Designing a nanobody against a clostridial thioredoxin

The target was a thioredoxin from Clostridia, and the binder was a nanobody (VHH) of 117 residues. Every structure and outcome below is a computed prediction, with no measurement of affinity behind it.

Target sequence: MSKVVELTKENFEAEVLKAEGLVMVDFWSQKCEPCKALMPSVHELVEKNEGKAKFCSLDTTNNKRLAINQKVLGLPTIAFYKNGEKIAELVKDFAIEDVQAKLNELA

Starting nanobody: QVQLVESGGGLVQSGDSLRLSCTASGRGVNLGPAGWYRQAPGKRRELVADITSGGSTEYADSVKGRFTISRDNTKDTVYLQMNSLKPEDTAVYYCNALNLGDMWFYWGKGTQVTVSS

Co-folded model of the target and the binder:
Amino acid sequence: MSKVVELTKENFEAEVLKAEGLVMVDFWSQKCEPCKALMPSVHELVEKNEGKAKFCSLDTTNNKRLAINQKVLGLPTIAFYKNGEKIAELVKDFAIEDVQAKLNELA
Amino acid sequence: QVQLVESGGGLVQSGDSLRLSCTASGRGVNLGPAGWYRQAPGKRRELVADITSGGSTEYADSVKGRFTISRDNTKDTVYLQMNSLKPEDTAVYYCNALNLGDMWFYWGKGTQVTVSS
């Protein structure tokens, strides 16, 4: 059972920018070892926080343009959106506890 | 730690060709996805071409068939071959890349391309 929306250039607008409520987007890459190391923790966080936000994942391996358009500065990045705008982000040197804290703050 | 430097810009006439280069230098360079953007006076910066680490390419509609992005990973360099240039191609051209060595996105300072009629 998938609780995370896989983002593409075709669905990003509908799933993130036009979504109701809080959206959390995980920007990562198949070449990013810190991103992959964080994935099990992100998956667990999503399961424990069902209903607090819409959870999305964007594999930037072939979608660098989407990351650049969203002003992503580096990977991993966890970004939070509300009303079509990025309202917060965590960039690179963060722990899953920081993600949980931000989610609690914004939810 | 990583610096991207563009070169190859200049003043040319409509119909001419130019080849831009973007070379990375610094500690821990390992270029991943890269691309070229451009910004004309009074306009927003726009995508011109992207290339993945594996060599797959994507182009803006306005340059398809005229521009070719390529890379030489042994030289940490990304190229943009620009053929059949038009006055509307006049802009500062910027290189952007993800460095897999540190997972930051980098931008070059840009190189001016001016196409006269």

Residues are numbered sequentially along each chain, not by an antibody scheme. The starting design sat with CDR3 along a target loop, where the binder's M103 and F105 made backbone-to-backbone hydrogen bonds with the target's L75 and L73, respectively. M103 also packed against target C32 and L75, W104 against L73, G74, V91 and K92, and F105 against K64, I68, V72, L73 and G74. Nearby, the binder's L100 touched target K31, and the backbone of D102 hydrogen-bonded to target K92.

A target helix bearing K64, R65 and I68 formed the other part of the site. The binder's Y37, N96 and W107 lay against I68, L47 against R65, and P33 against K64, which also hydrogen-bonded to N96. From CDR2, D50 formed a salt bridge with target K64, and E58 with target K9 and R65. Each variant was made from, and compared with, the best design so far, called the baseline.

Variant 1. With G54D, the nanobody was expected to bind about as well as the starting design. Neither the glycine nor the aspartate at this CDR2 position held a steady contact with the target, so the added charge apparently had no partner. The mutation was not kept.

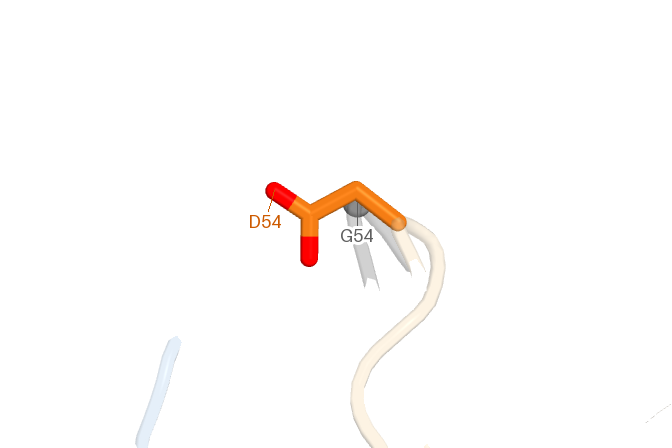
G54D, with no target residue near enough to draw; in the close-ups, old side chains are gray, new ones orange and target residues blue. Dashes in these pictures mark polar contacts in a single prediction; the text follows the consensus of the predictions, so the two can differ.

Variant 2. G35D+T52N+W104Y+F105Y was expected to be a much weaker binder, and it could not be placed on the target with confidence. G35 in CDR1 and T52 in CDR2 had only grazed target K64 and N62, respectively, whereas W104 and F105 had supplied much of the CDR3 packing. Tyrosine is smaller than tryptophan and more polar than phenylalanine, so it may have suited that largely nonpolar surface poorly. An aspartate could also have been hard to fit in place of G35. No single mutation could be blamed, and the baseline stood.

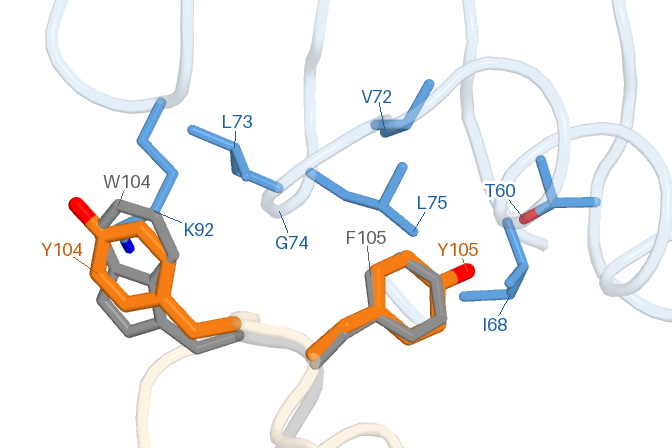
F105Y and W104Y beside target T60, I68, V72, L73, G74, L75 and K92.

Variant 3. P33W+A34Q+L100D+F105V gave a design expected to be a weaker binder. In CDR1, W33 reached target I68 as well as K64, while Q34, like the alanine, hardly met K64. In CDR3, D100 still lay against target K31. V105 kept the backbone hydrogen bond and packing with target L73 but lost the ring's contacts with K64, I68, V72 and G74. The binder's D50 also lost its salt bridge to K64. Reduced packing at 105 was a plausible cause, though it was not isolated, and the set was dropped.

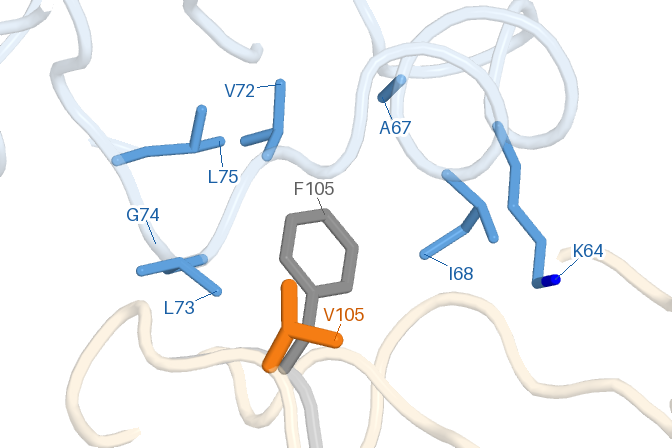
F105V beside target K64, A67, I68, V72, L73, G74 and L75.

Variant 4. S53E was expected to make the nanobody a stronger binder. The CDR2 serine had made no steady target contact, but the glutamate packed against target K31 and formed a salt bridge with it. Its length and negative charge probably let it use a lysine that serine could not reach. This variant became the baseline.

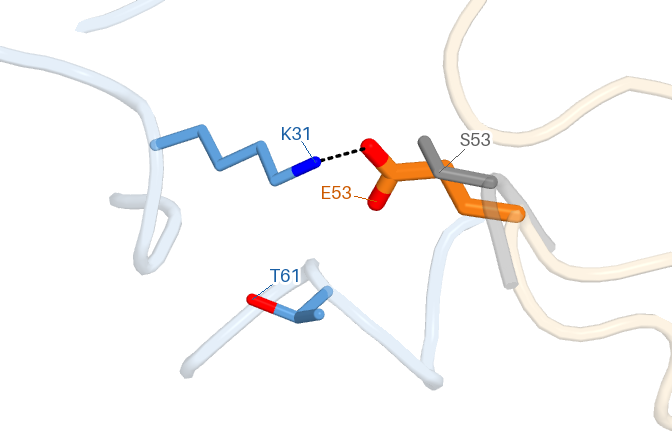
S53E beside target K31 and T61.

Variant 5. The combination V29T+G54D+T57I+E58D was expected to be a stronger binder than the S53E baseline. Position 29 in CDR1 and positions 54 and 57 in CDR2 had no steady target contact before or after. The shorter D58 kept the salt bridge with target R65 but gave up the one with K9, along with its packing on R65. These contacts did not explain the gain. G54D had made little difference alone in the starting design, and the other mutations were not separated. All four were carried forward.

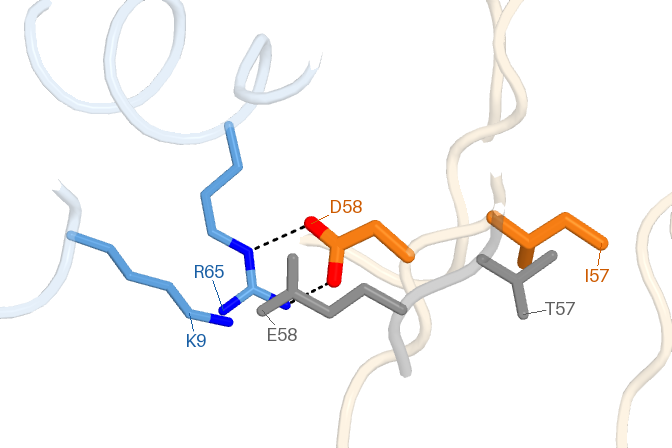
E58D and T57I with target K9 and R65.

Variant 6. N30P was expected to yield a much weaker binder. Neither residue at this CDR1 position was in steady contact with the target, and the binder's F105 merely traded contact with target A67 for L75. The contacts offered little explanation. Proline restricts the backbone and removes an amide hydrogen, so it may have disturbed the shape of the loop. N30 was retained.

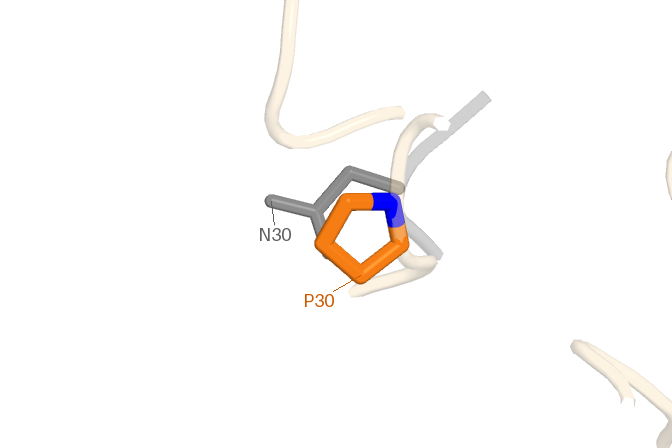
N30P, with no target residue close enough to appear.

Variant 7. For G32P, also in CDR1, the expected binding was roughly unchanged. Position 32 stayed clear of the target, but contacts shifted elsewhere. The binder's T52 gained packing and a hydrogen bond with target N62, and E53 gained a hydrogen bond to target S29 while losing its salt bridge to K31. P33 came away from target K64, and W104 from G74. The gains and losses may have cancelled, and the baseline did not change.

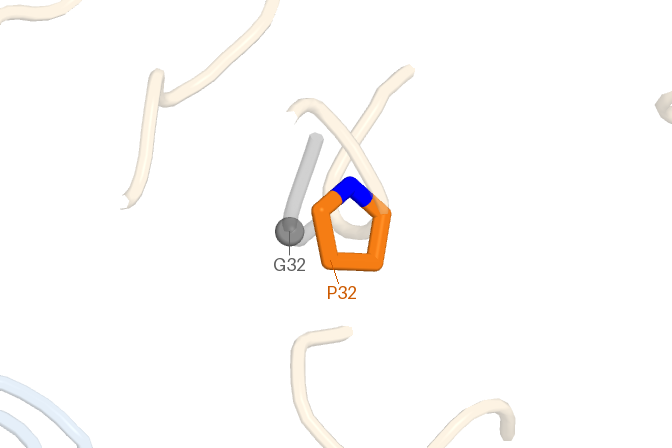
G32P, with no target residue within drawing range.

Variant 8. A much weaker binder was expected from T29V+P33D+E53D+W104R. Position 29 remained out of contact, and D33 still lay against target K64. D53 kept the salt bridge to target K31 but no longer packed against it. In CDR3, R104 lost the tryptophan's contacts with target L73, G74 and V91 and put a positive charge close to K92. Lost nonpolar contact and charge repulsion were plausible costs, but their share could not be separated from the other changes. None of the mutations was kept.

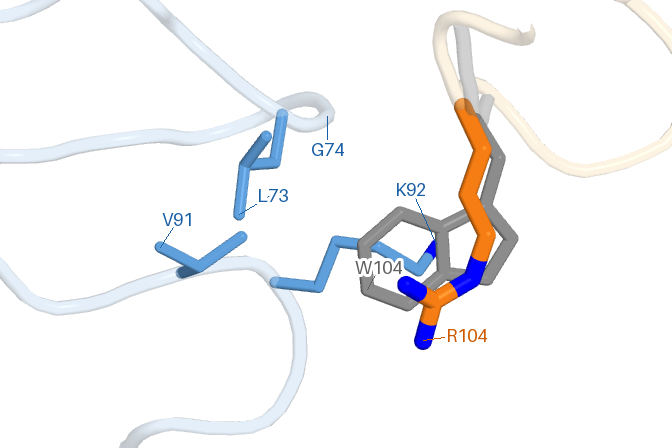
W104R beside target L73, G74, V91 and K92.

Variant 9. P33D by itself was expected to be a much weaker binder. Proline had packed against target K64, whereas aspartate only brushed T60, T61 and K64 and formed no salt bridge. The proline ring probably supplied a snug nonpolar contact, a constraint on CDR1, or both. This mutation might therefore have accounted for much of the loss in variant 8, leaving the cost of W104R uncertain. P33 stayed.

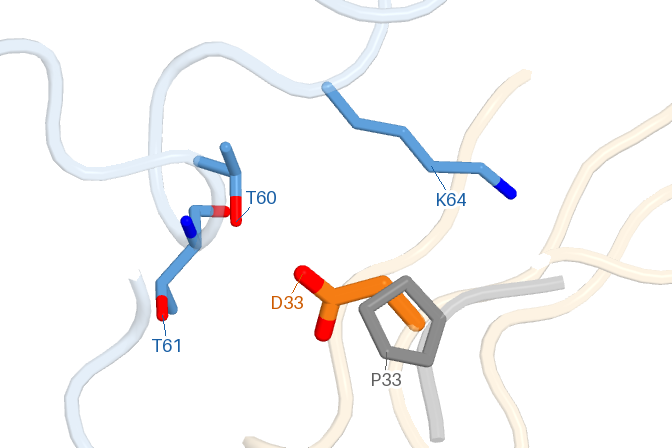
P33D beside target T60, T61 and K64.

Variant 10. With T52W, the design was expected to be a much weaker binder. Threonine had only skimmed target T61 and N62, while tryptophan packed against N62 and hydrogen-bonded to the backbone of T61. However, the binder's E53 lost its packing on target K31, and F105 its contact with A67. The large, rigid ring may have fitted only at its neighbours' expense. The baseline was kept.

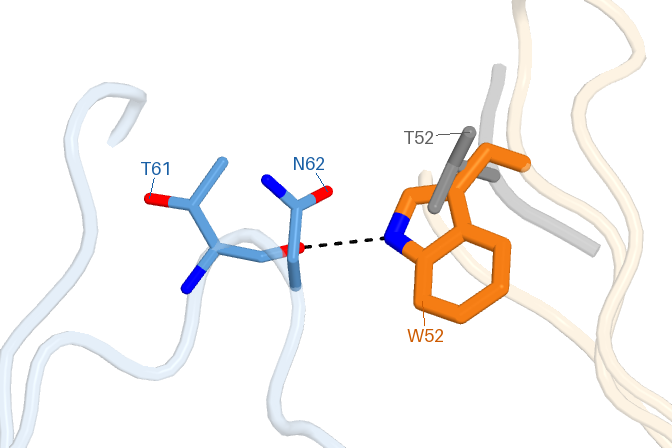
T52W beside target T61 and N62.

Variant 11. P33D+E53D+I57T+L100E was expected to be a much weaker binder. D33 lay against target K64, D53 kept its salt bridge to target K31 without the packing, and position 57 remained out of contact. E100 added a salt bridge to K31 where leucine had only packed, but the binder's D50 lost its bridge to K64. The set included P33D, already costly alone, so the outcome said little about the other mutations. It was discarded.

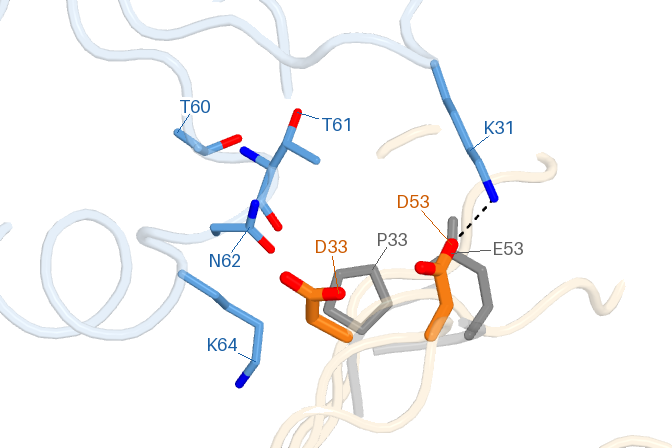
P33D and E53D with target K31, T60, T61, N62 and K64.

Variant 12. T52Q produced a design expected to be a stronger binder. Where threonine had made only glancing contact, glutamine packed against target N62 and hydrogen-bonded to its backbone. The backbones of the binder's E53 and D54 also gained hydrogen bonds to N62, and E53 packed against target T61, although F105 lost contact with G74. A longer but slim side chain seemed to seat CDR2 against this target loop without tryptophan's bulk. This became the new baseline.

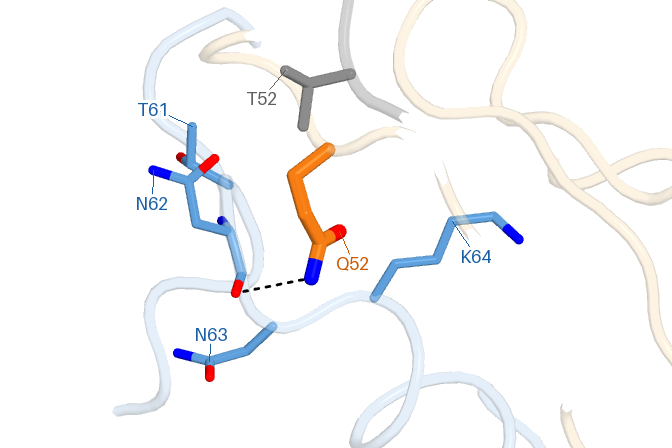
T52Q beside target T61, N62, N63 and K64.

Variant 13. Q52R was expected to be a weaker binder than that baseline. Arginine reproduced glutamine's packing and hydrogen bond with target N62, so those contacts did not explain the drop. Elsewhere, the binder's N96 lost a backbone hydrogen bond to target K64, though N96 and F105 gained some packing. Arginine may have been too long, or its positive charge unwelcome near target K64. Q52 was retained.

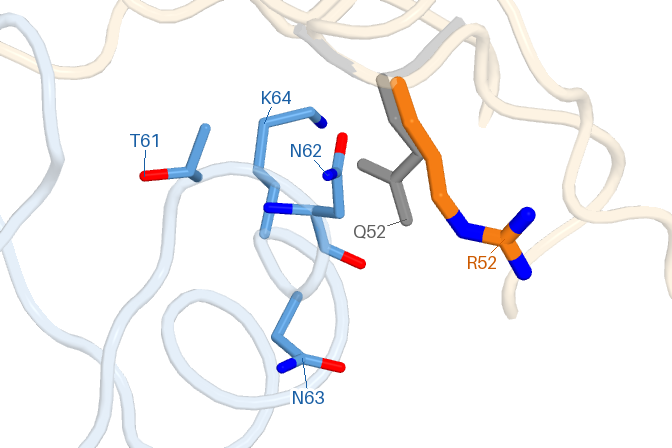
Q52R beside target T61, N62, N63 and K64.

Variant 14. Q52L left the expected binding about level with the baseline. Leucine packed against target N62 but could not make the side-chain hydrogen bond. The backbone hydrogen bonds from the binder's E53 and D54 to N62 also disappeared, as did the salt bridge between E53 and target K31. Their loss at so little cost suggested that a medium-sized, uncharged side chain at 52 mattered more than the polar contacts. Glutamine stayed in the baseline.

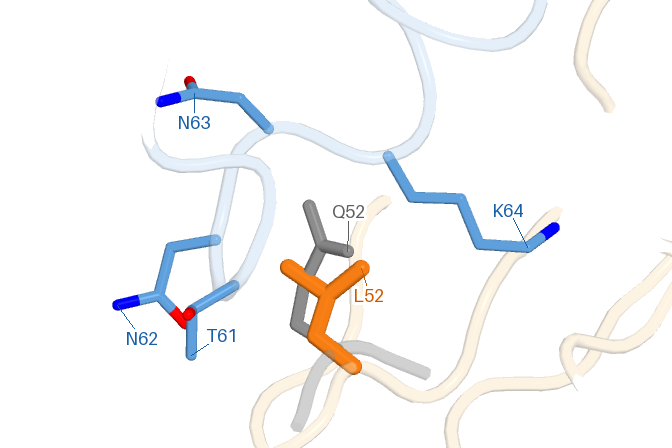
Q52L beside target T61, N62, N63 and K64.

Variant 15. Reversing a CDR3 charge with D102K was expected to give a weaker binder. The hydrogen bond to target K92 survived, as it used the binder's backbone. Elsewhere, the binder's Q52 lost its hydrogen bond to target N62, and N96 its backbone hydrogen bond to target K64. A lysine near K92 probably made the electrostatics less favorable, even though the aspartate had formed no salt bridge. D102 was kept.

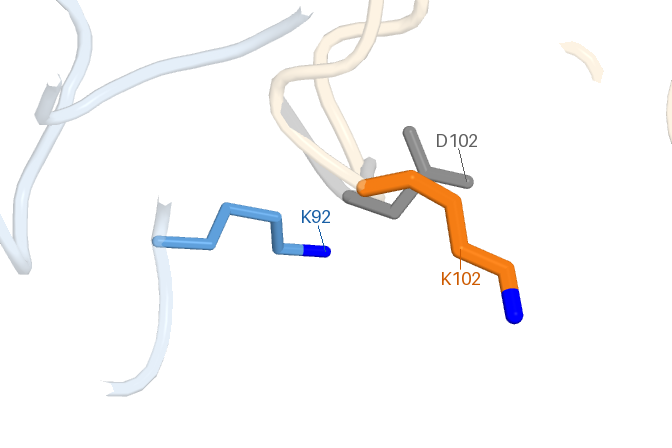
D102K beside target K92.

Variant 16. D50G+D58K+L100I+F105L was expected to be a much weaker binder, with no reliable placement on the target. D50 and D58 had formed salt bridges with target K64 and R65, respectively, and the mutations removed the first charge and reversed the second. F105 had packed against target K64, I68, V72 and L73, a surface that leucine might cover less well, while L100 had scarcely touched target K31. Several of these changes could have contributed, and none was adopted.

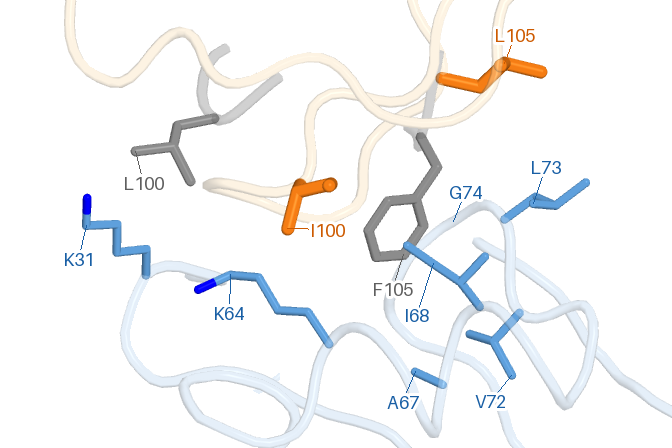
F105L and L100I with target K31, K64, A67, I68, V72, L73 and G74.

Variant 17. D58R alone was expected to be a much weaker binder, and the model found no dependable way to seat it. Aspartate had paired with target R65, so an arginine in the same pose would have faced a like charge. Repulsion and the lost salt bridge were likely causes, a reading consistent with D58K in variant 16 and with the tolerance of either acid here. The baseline stood.

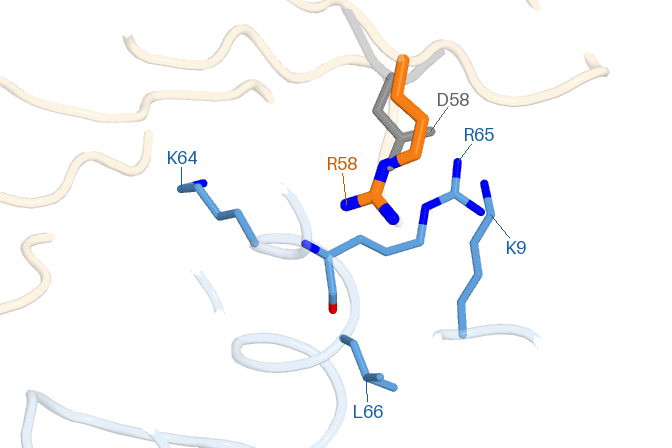
D58R laid onto the baseline's pose, with target K9, K64, R65 and L66.

The best design overall was variant 12, which carried V29T+T52Q+S53E+G54D+T57I+E58D relative to the start. It was expected to be a much stronger binder than the starting nanobody, and its interface was predicted with confidence.

Final nanobody: QVQLVESGGGLVQSGDSLRLSCTASGRGTNLGPAGWYRQAPGKRRELVADIQEDGSIDYADSVKGRFTISRDNTKDTVYLQMNSLKPEDTAVYYCNALNLGDMWFYWGKGTQVTVSS

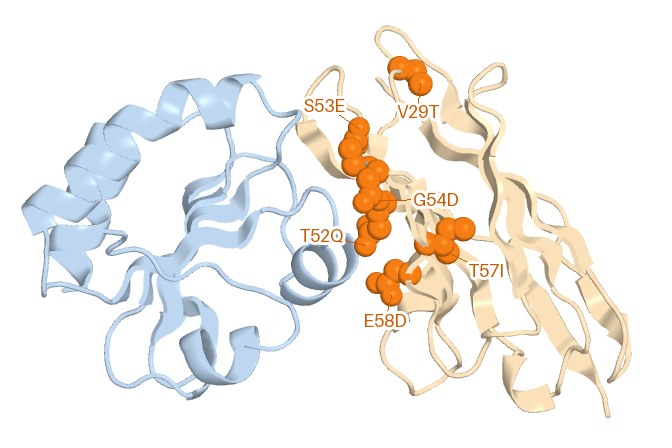
The whole final complex, with the target pale blue, the binder pale orange and the side chains that differ from the start as orange spheres.

For this target, the predictions favored acidic side chains facing its basic residues: binder D50 against K64, an acid at 58 against R65, E53 against K31, and D102 near K92. They favored a medium-sized, uncharged residue at binder position 52 against target N62, with glutamine and leucine about equal, and proline at 33 against K64. The modelled interface also rested on M103, W104 and F105, whose large nonpolar side chains and backbone hydrogen bonds engaged the target's V72 to L75 loop, while Y37 and W107 covered target I68. Every variant that replaced W104 or F105 fared worse, although each carried other mutations too. The predictions argued against positive charge at binder positions 52, 58 and 102, tryptophan at 52, aspartate at 33 and proline at 30.